# A nanobody against a bacterial cupin, mutation by mutation

The starting design is a 119-residue nanobody (VHH) that sits across several strands and neighbouring loops of a bacterial cupin domain-containing protein. All the complexes here are modelled, and the binding outcomes are predicted from them rather than measured.

Target: MDEDVKIVPKGWGEERWLHNDEMYCGKLLIVLKDKNCSLHYHKLKTETFYIAKGHLRMEMCDLEHAQQEPPQIQEVFDMKEGDCILLTPGMVHRFTGIADETHIMEFSTQHFDEDSYRIVKGS

Starting nanobody: QVQLQESGGGLVQAGGSLRLSCAASGITLGFANMAWYRQTPGKQRERIAIIYNNHKEFYVDSVKGRFTISRDDAKNTMYLQMNSLIPEDTAVYYCNLQALIGGEFEEFWGRGTQVTVSS

Modelled complex:
Amino acid sequence: MDEDVKIVPKGWGEERWLHNDEMYCGKLLIVLKDKNCSLHYHKLKTETFYIAKGHLRMEMCDLEHAQQEPPQIQEVFDMKEGDCILLTPGMVHRFTGIADETHIMEFSTQHFDEDSYRIVKGS
Amino acid sequence: QVQLQESGGGLVQAGGSLRLSCAASGITLGFANMAWYRQTPGKQRERIAIIYNNHKEFYVDSVKGRFTISRDDAKNTMYLQMNSLIPEDTAVYYCNLQALIGGEFEEFWGRGTQVTVSS
């Protein structure tokens, strides 16, 4: 059943890669309580996050604010089950799990590892 | 073909109000993020408000509490209600739209509308 799904461990939980090619990318992100991804952005990827389970906190800013010392977060908001957001290239973001386990469905254009520009390390 | 058309700019006295509109054609707004930017001579364009595809709104501190962004997806139009205007709000205001169209990220800009606030 899980043989075709690539599991990528992270300090904050895991990614389960459902599809990734030139046409589109689909991932399930499983985020543990009080764990966060890096503060990062993409130059190519456009993505939608949909919260399938749990409760997530999003921090966002533009690149100019992200490059200050320390980075200056412009927007902080929560996302709960059923919430959805479009993240476009250059939108710097970091998510943190609030519930014990939060599931994010990521729908996006093709993912490239070199297209992830990390500003602050995650958990 | 996506096109954006701003309207509602003009001259207003300090303390007054204006409502800007941005009519979009060639796209369904429900899948797009939209924003208002402004630019004064000699400065970079600044995003002052954004309304995401999920209708969450965010504002820079200089306009928070005075400006309200909104969208009417049935009319394919975004608005900026600007209250308690001050001379520092004088700028060209631009409508911005970002979306994935045909599998490609696209960004569109209106031509801009001038807002001038006199003391």

Numbering runs sequentially along each chain, with no antibody scheme. The nanobody's CDR2 covers the strands. Its Y52 lies against target M60, E75, I85 and M91 and hydrogen-bonds to E75, while N53 and N54 bond to the target backbone at L86 and C84, respectively. Binder K56 and F58 both lean on target F77.

Around this centre, N33 of CDR1 bonds to the backbone of target L86, and framework R47 forms a salt bridge with target E75. CDR3 takes the target's loops, with Q98 bonded to T88, L100 against T46 and T109, and F105 against T88 and P89. This design is the first template, the running best on which each round is built.

## Round 1: Y52→N + N53→G + L100→I

This combination is predicted to weaken binding greatly, and the nanobody can no longer be placed reliably. Asparagine cannot match the tyrosine's coverage of target M60, I85 and M91, and glycine has no side chain to offer I85 and L86. Either loss could matter, as could the reshaped side chain at 100.

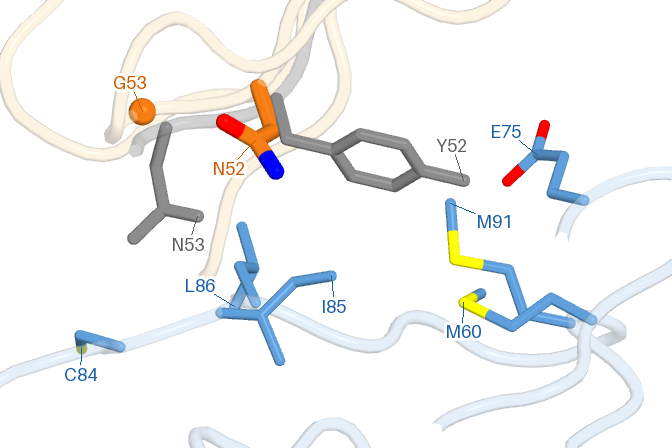
Y52→N and N53→G laid onto the template's pose near target M60, E75, I85 and L86, with old side chains gray, new ones orange and target residues blue. Here and below, any dashes link polar atoms that lie close in one sampled model; a bond that most other predictions lack is treated as absent in the text.

## Round 2: I50→V + N54→G

Predicted binding is improved, and both mutations enter the template. Binder position 50 only grazes the target either way. G54 gives up the hydrogen bond to the backbone of target C84, but binder K56 gains one to the backbone of D78. Glycine's flexibility may let CDR2 settle more comfortably, although neither mutation is tested alone.

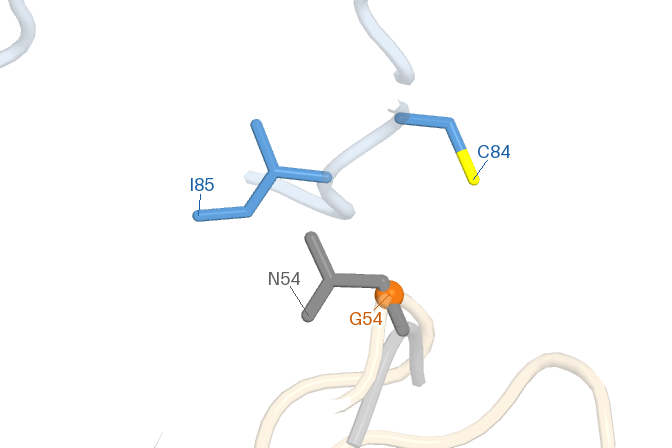
N54→G beside target C84 and I85.

## Round 3: A32→V + F58→I

The pair is predicted to destabilize the complex severely. Binder V32 brushes target L86 as alanine does, and I58 still meets E75 and F77, but binder N53 loses its contact with I85. These modest differences hardly explain so large a drop; perhaps a branched side chain substitutes poorly for a flat ring at 58.

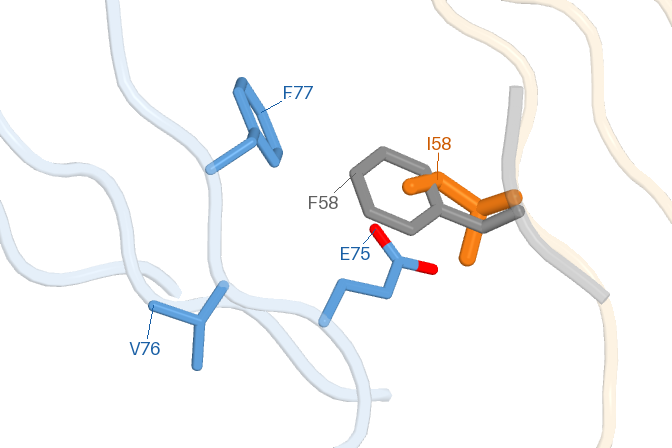
F58→I with target E75, V76 and F77.

## Round 4: F58→W

This mutation is predicted to strengthen binding and is carried forward. The tryptophan stays against target E75 and adds a hydrogen bond to the backbone of Q74, while contact with target F77 passes to binder Y52. Indole offers an NH donor that phenylalanine lacks, which probably suits an accessible strand backbone.

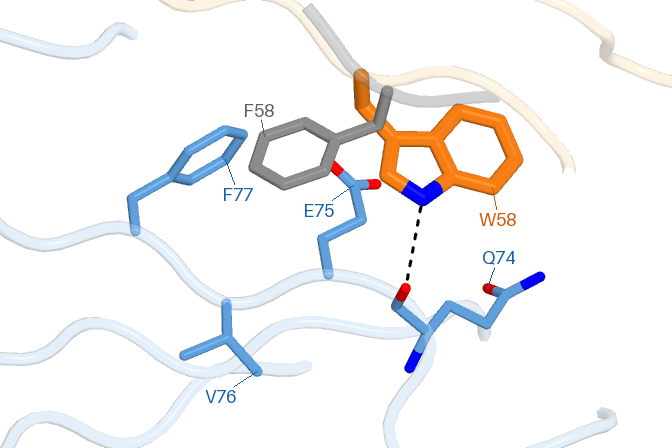
F58→W alongside target Q74, E75, V76 and F77.

## Round 5: M34→L

Predicted binding is essentially unchanged, so the template keeps M34. Neither side chain engages the target consistently. Binder N53 does lose its hold on target I85 and L86, hydrogen bond included, which suggests that those contacts are not indispensable.

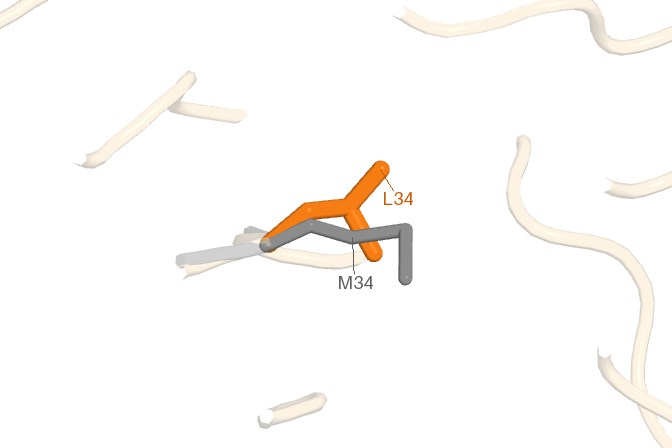
M34→L, with no target residue near enough to draw.

## Round 6: W58→N + Q98→L

Together these sharply reduce predicted binding, and no dependable binding geometry emerges. Asparagine removes the broad ring lying on target E75, and leucine cannot reproduce glutamine's hydrogen bond to target T88. The damage may therefore fall on both the strand and loop sides of the interface.

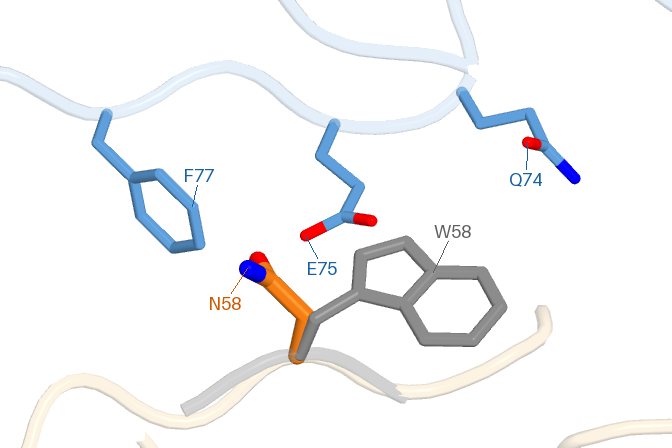
W58→N laid onto the template's pose, with target Q74, E75 and F77.

## Round 7: L29→I

The swap leaves predicted binding about where it was and is not kept. Neither isomer makes a lasting contact with the target from this CDR1 position, which fits the neutral result.

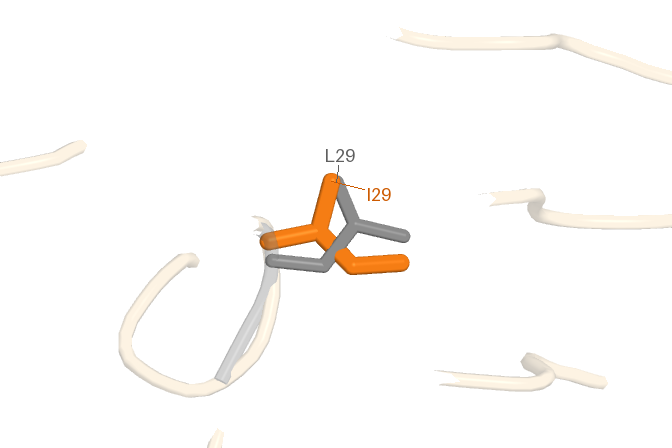
L29→I, with no target residue within drawing distance.

## Round 8: G54→N + Q98→N

These mutations are predicted to weaken binding substantially. Binder N54 recovers its bond to the backbone of target C84, but K56 loses both its bond to the D78 backbone and a salt bridge it makes with target D83 in the template. This echoes round 2 and suggests a trade-off between positions 54 and 56. Meanwhile N98, a methylene shorter than glutamine, loses the hydrogen bond to target T88, so either mutation could be responsible.

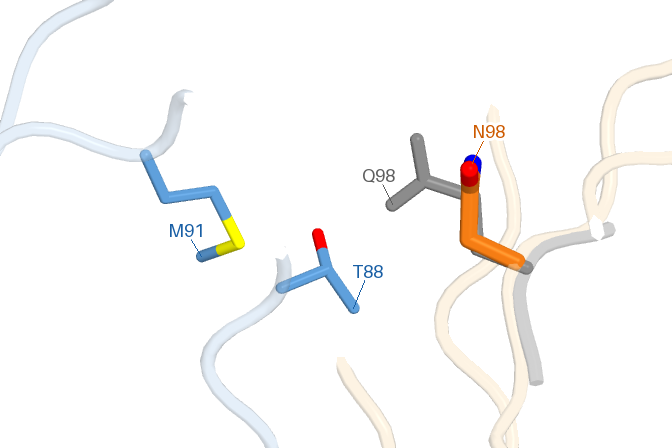
Q98→N near target T88 and M91.

## Round 9: A99→G

Predicted binding holds roughly level, and A99 stays. The alanine has no persistent partner on the target, and glycine only skims target L86, apparently too lightly to matter.

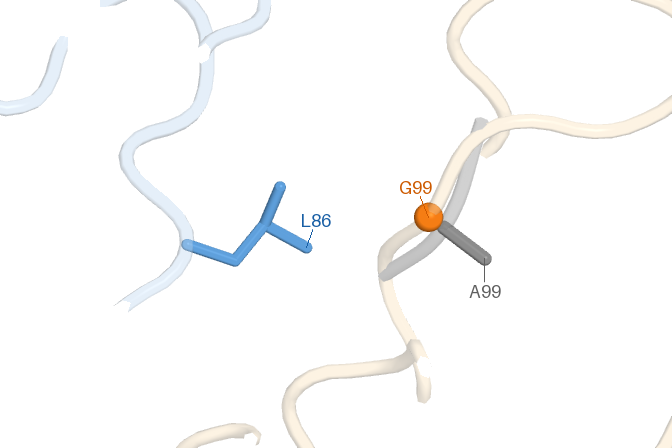
A99→G beside target L86.

## Round 10: G30→S

The complex is predicted to be about as stable as before, so the template stands. Binder position 30 stays clear of the interface, and the added hydroxyl finds no regular partner on the target.

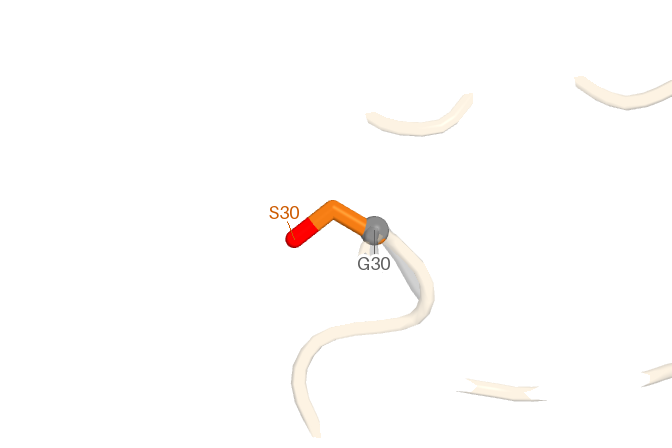
G30→S, with no target residue close enough to show.

## Round 11: Y52→W + N53→F + L100→I

Predicted binding is greatly reduced, and the variant's placement is uncertain. Where round 1 shrinks positions 52 and 53, this round enlarges them, possibly crowding target I85 and L86. Both rounds also include L100→I, however, so a poor fit against target T46 and T109 could contribute to both.

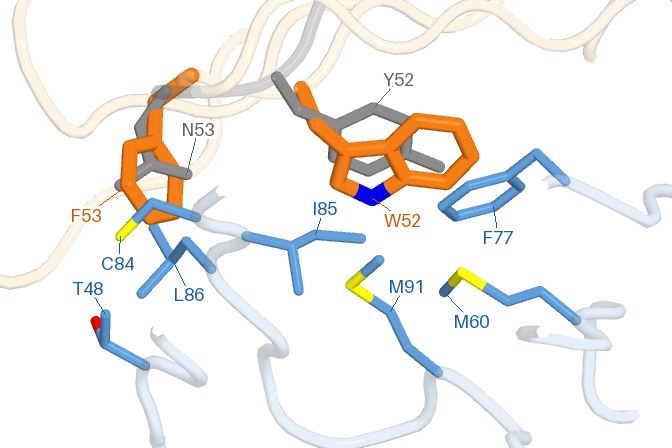
Y52→W and N53→F among target T48, M60, F77, I85, L86 and M91.

## Round 12: V50→I + I101→L + E106→A

The trio is predicted to stabilize the complex and becomes the template. Restoring I50 brings back glancing contacts with target E75 and M91, while binder positions 101 and 106 have no sustained contact before or after. The contacts do little to explain the gain, and no single mutation can be credited.

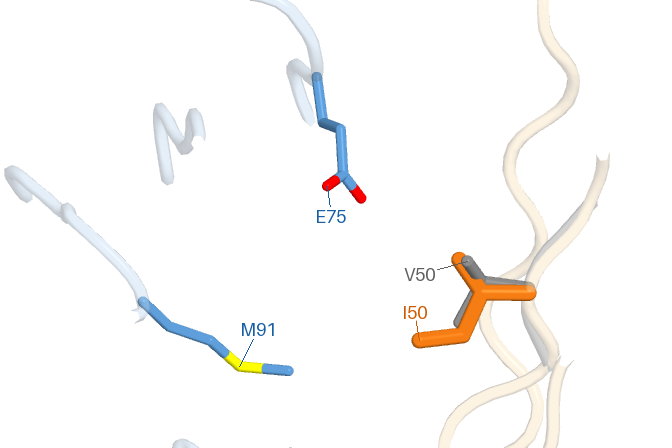
V50→I near target E75 and M91.

## Round 13: Y52→R

Arginine here is predicted to weaken binding drastically. It forms a salt bridge with target E75 and still meets F77, but the contacts with M60, I85 and M91 disappear and the nanobody sits differently. Because this mutation stands alone, it is the clearest evidence for Y52. Pairing charges apparently cannot make up for uncovering the hydrophobic patch.

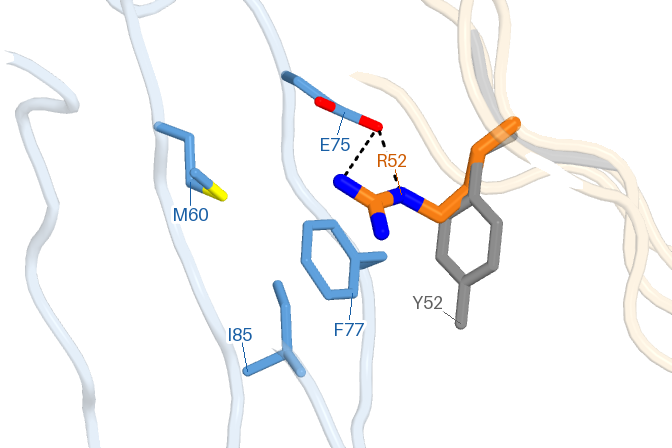
Y52→R with the old binder laid onto the new pose, near target M60, E75, F77 and I85.

## Round 14: N53→Q + F105→E

Predicted binding falls steeply with this pair. The longer Q53 bonds to target T48 instead of the L86 backbone and leaves I85. E105 remains against target T88 and P89, but a carboxylate is probably a poorer partner for proline than an aromatic ring is. Added contacts from binder K56 to target D83, and from W58 to F77, do not compensate.

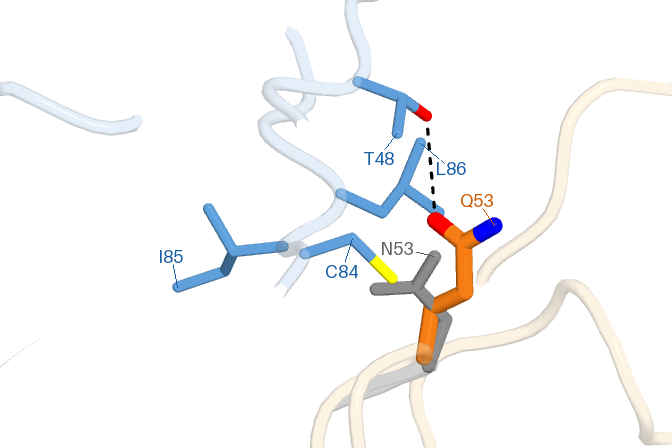
N53→Q with target T48, C84, I85 and L86.

## Round 15: K56→D + F105→S

The two mutations are predicted to destabilize the complex badly, leaving no trustworthy pose. In the template, K56 lies along target F77 and M79, bonds to the D78 backbone and pairs with D83. Aspartate is shorter and would likely be repelled there, while serine at 105 removes the ring that covers target T88 and P89.

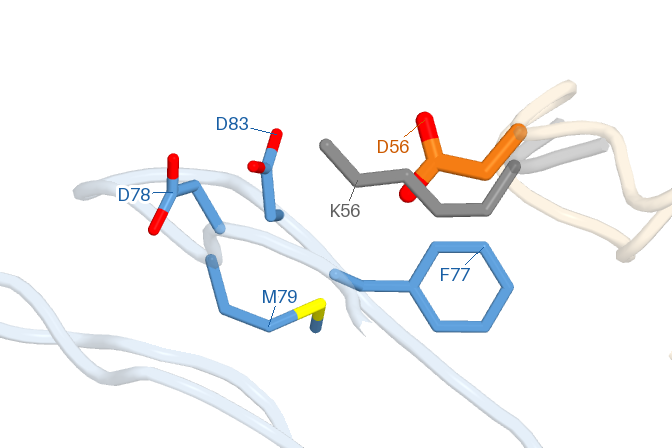
K56→D laid onto the template's pose, with target F77, D78, M79 and D83.

## Round 16: Q98→L + L100→V

Predicted binding is much reduced. L98 loses the hydrogen bond to target T88 and makes only faint contact with L86, T88 and M91. The shorter V100 keeps target T46 but no longer reaches T109. Every variant that replaces Q98 fares poorly, which points to its hydrogen bond, though each carries a second mutation.

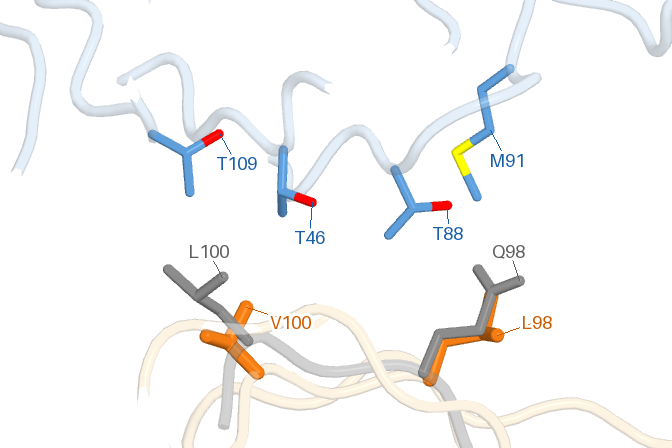
Q98→L and L100→V with target T46, T88, M91 and T109.

## Round 17: Y52→I + K56→H

This pair is predicted to weaken binding by a wide margin, and the nanobody finds no convincing position. Isoleucine is hydrophobic but lacks tyrosine's ring and its hydroxyl for target E75. Histidine, shorter than lysine and mostly neutral, is probably a poor partner for target D83.

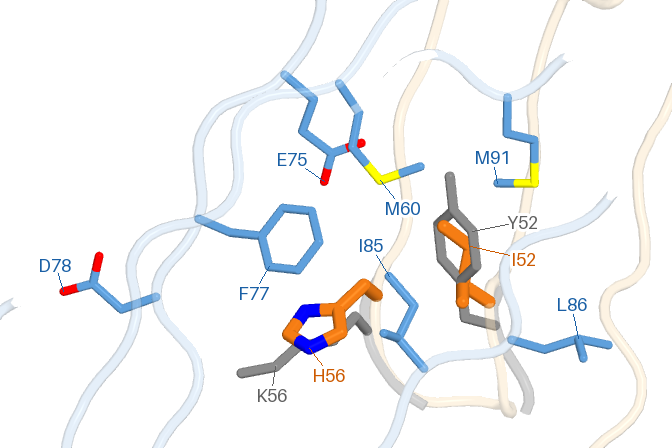
Y52→I and K56→H among target M60, E75, F77, D78, I85 and M91.

## The final design

The best design is the template from round 12, whose predicted binding is far stronger than that of the start and whose interface is modelled with confidence. It carries N54→G + F58→W + I101→L + E106→A, with position 50 back at isoleucine.

Final nanobody: QVQLQESGGGLVQAGGSLRLSCAASGITLGFANMAWYRQTPGKQRERIAIIYNGHKEWYVDSVKGRFTISRDDAKNTMYLQMNSLIPEDTAVYYCNLQALLGGEFAEFWGRGTQVTVSS

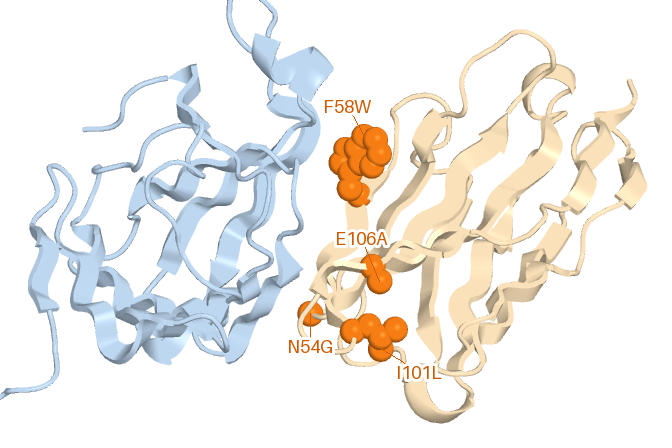
The whole final complex, with the target pale blue, the binder pale orange and side chains that differ from the start as orange spheres.

## What this target wants

On the strands, the predictions favor side chains that combine nonpolar surface with a well-placed polar group. Binder Y52 covers target M60, F77, I85 and M91 while bonding to E75. W58 rests on E75 and reaches the Q74 backbone, and K56 runs along F77 and M79 to bring a positive charge to D83, perhaps helped by glycine at 54. Binder N33 and N53 bond to the L86 backbone and R47 pairs with E75, though N33 and R47 are never varied.

On the loops, the favored designs keep a glutamine at 98 to reach target T88, a leucine at 100 to span T46 and T109, and an aromatic ring at 105 against P89. These preferences are inferred from combined mutations, so they are less certain than those at 52 and 58.

The predictions argue against removing the rings at 52, 58 or 105, resizing 53, putting an acid at 56, or shortening 98 and 100. Conservative changes at 29, 30, 34 and 99 are tolerated but bring no predicted gain.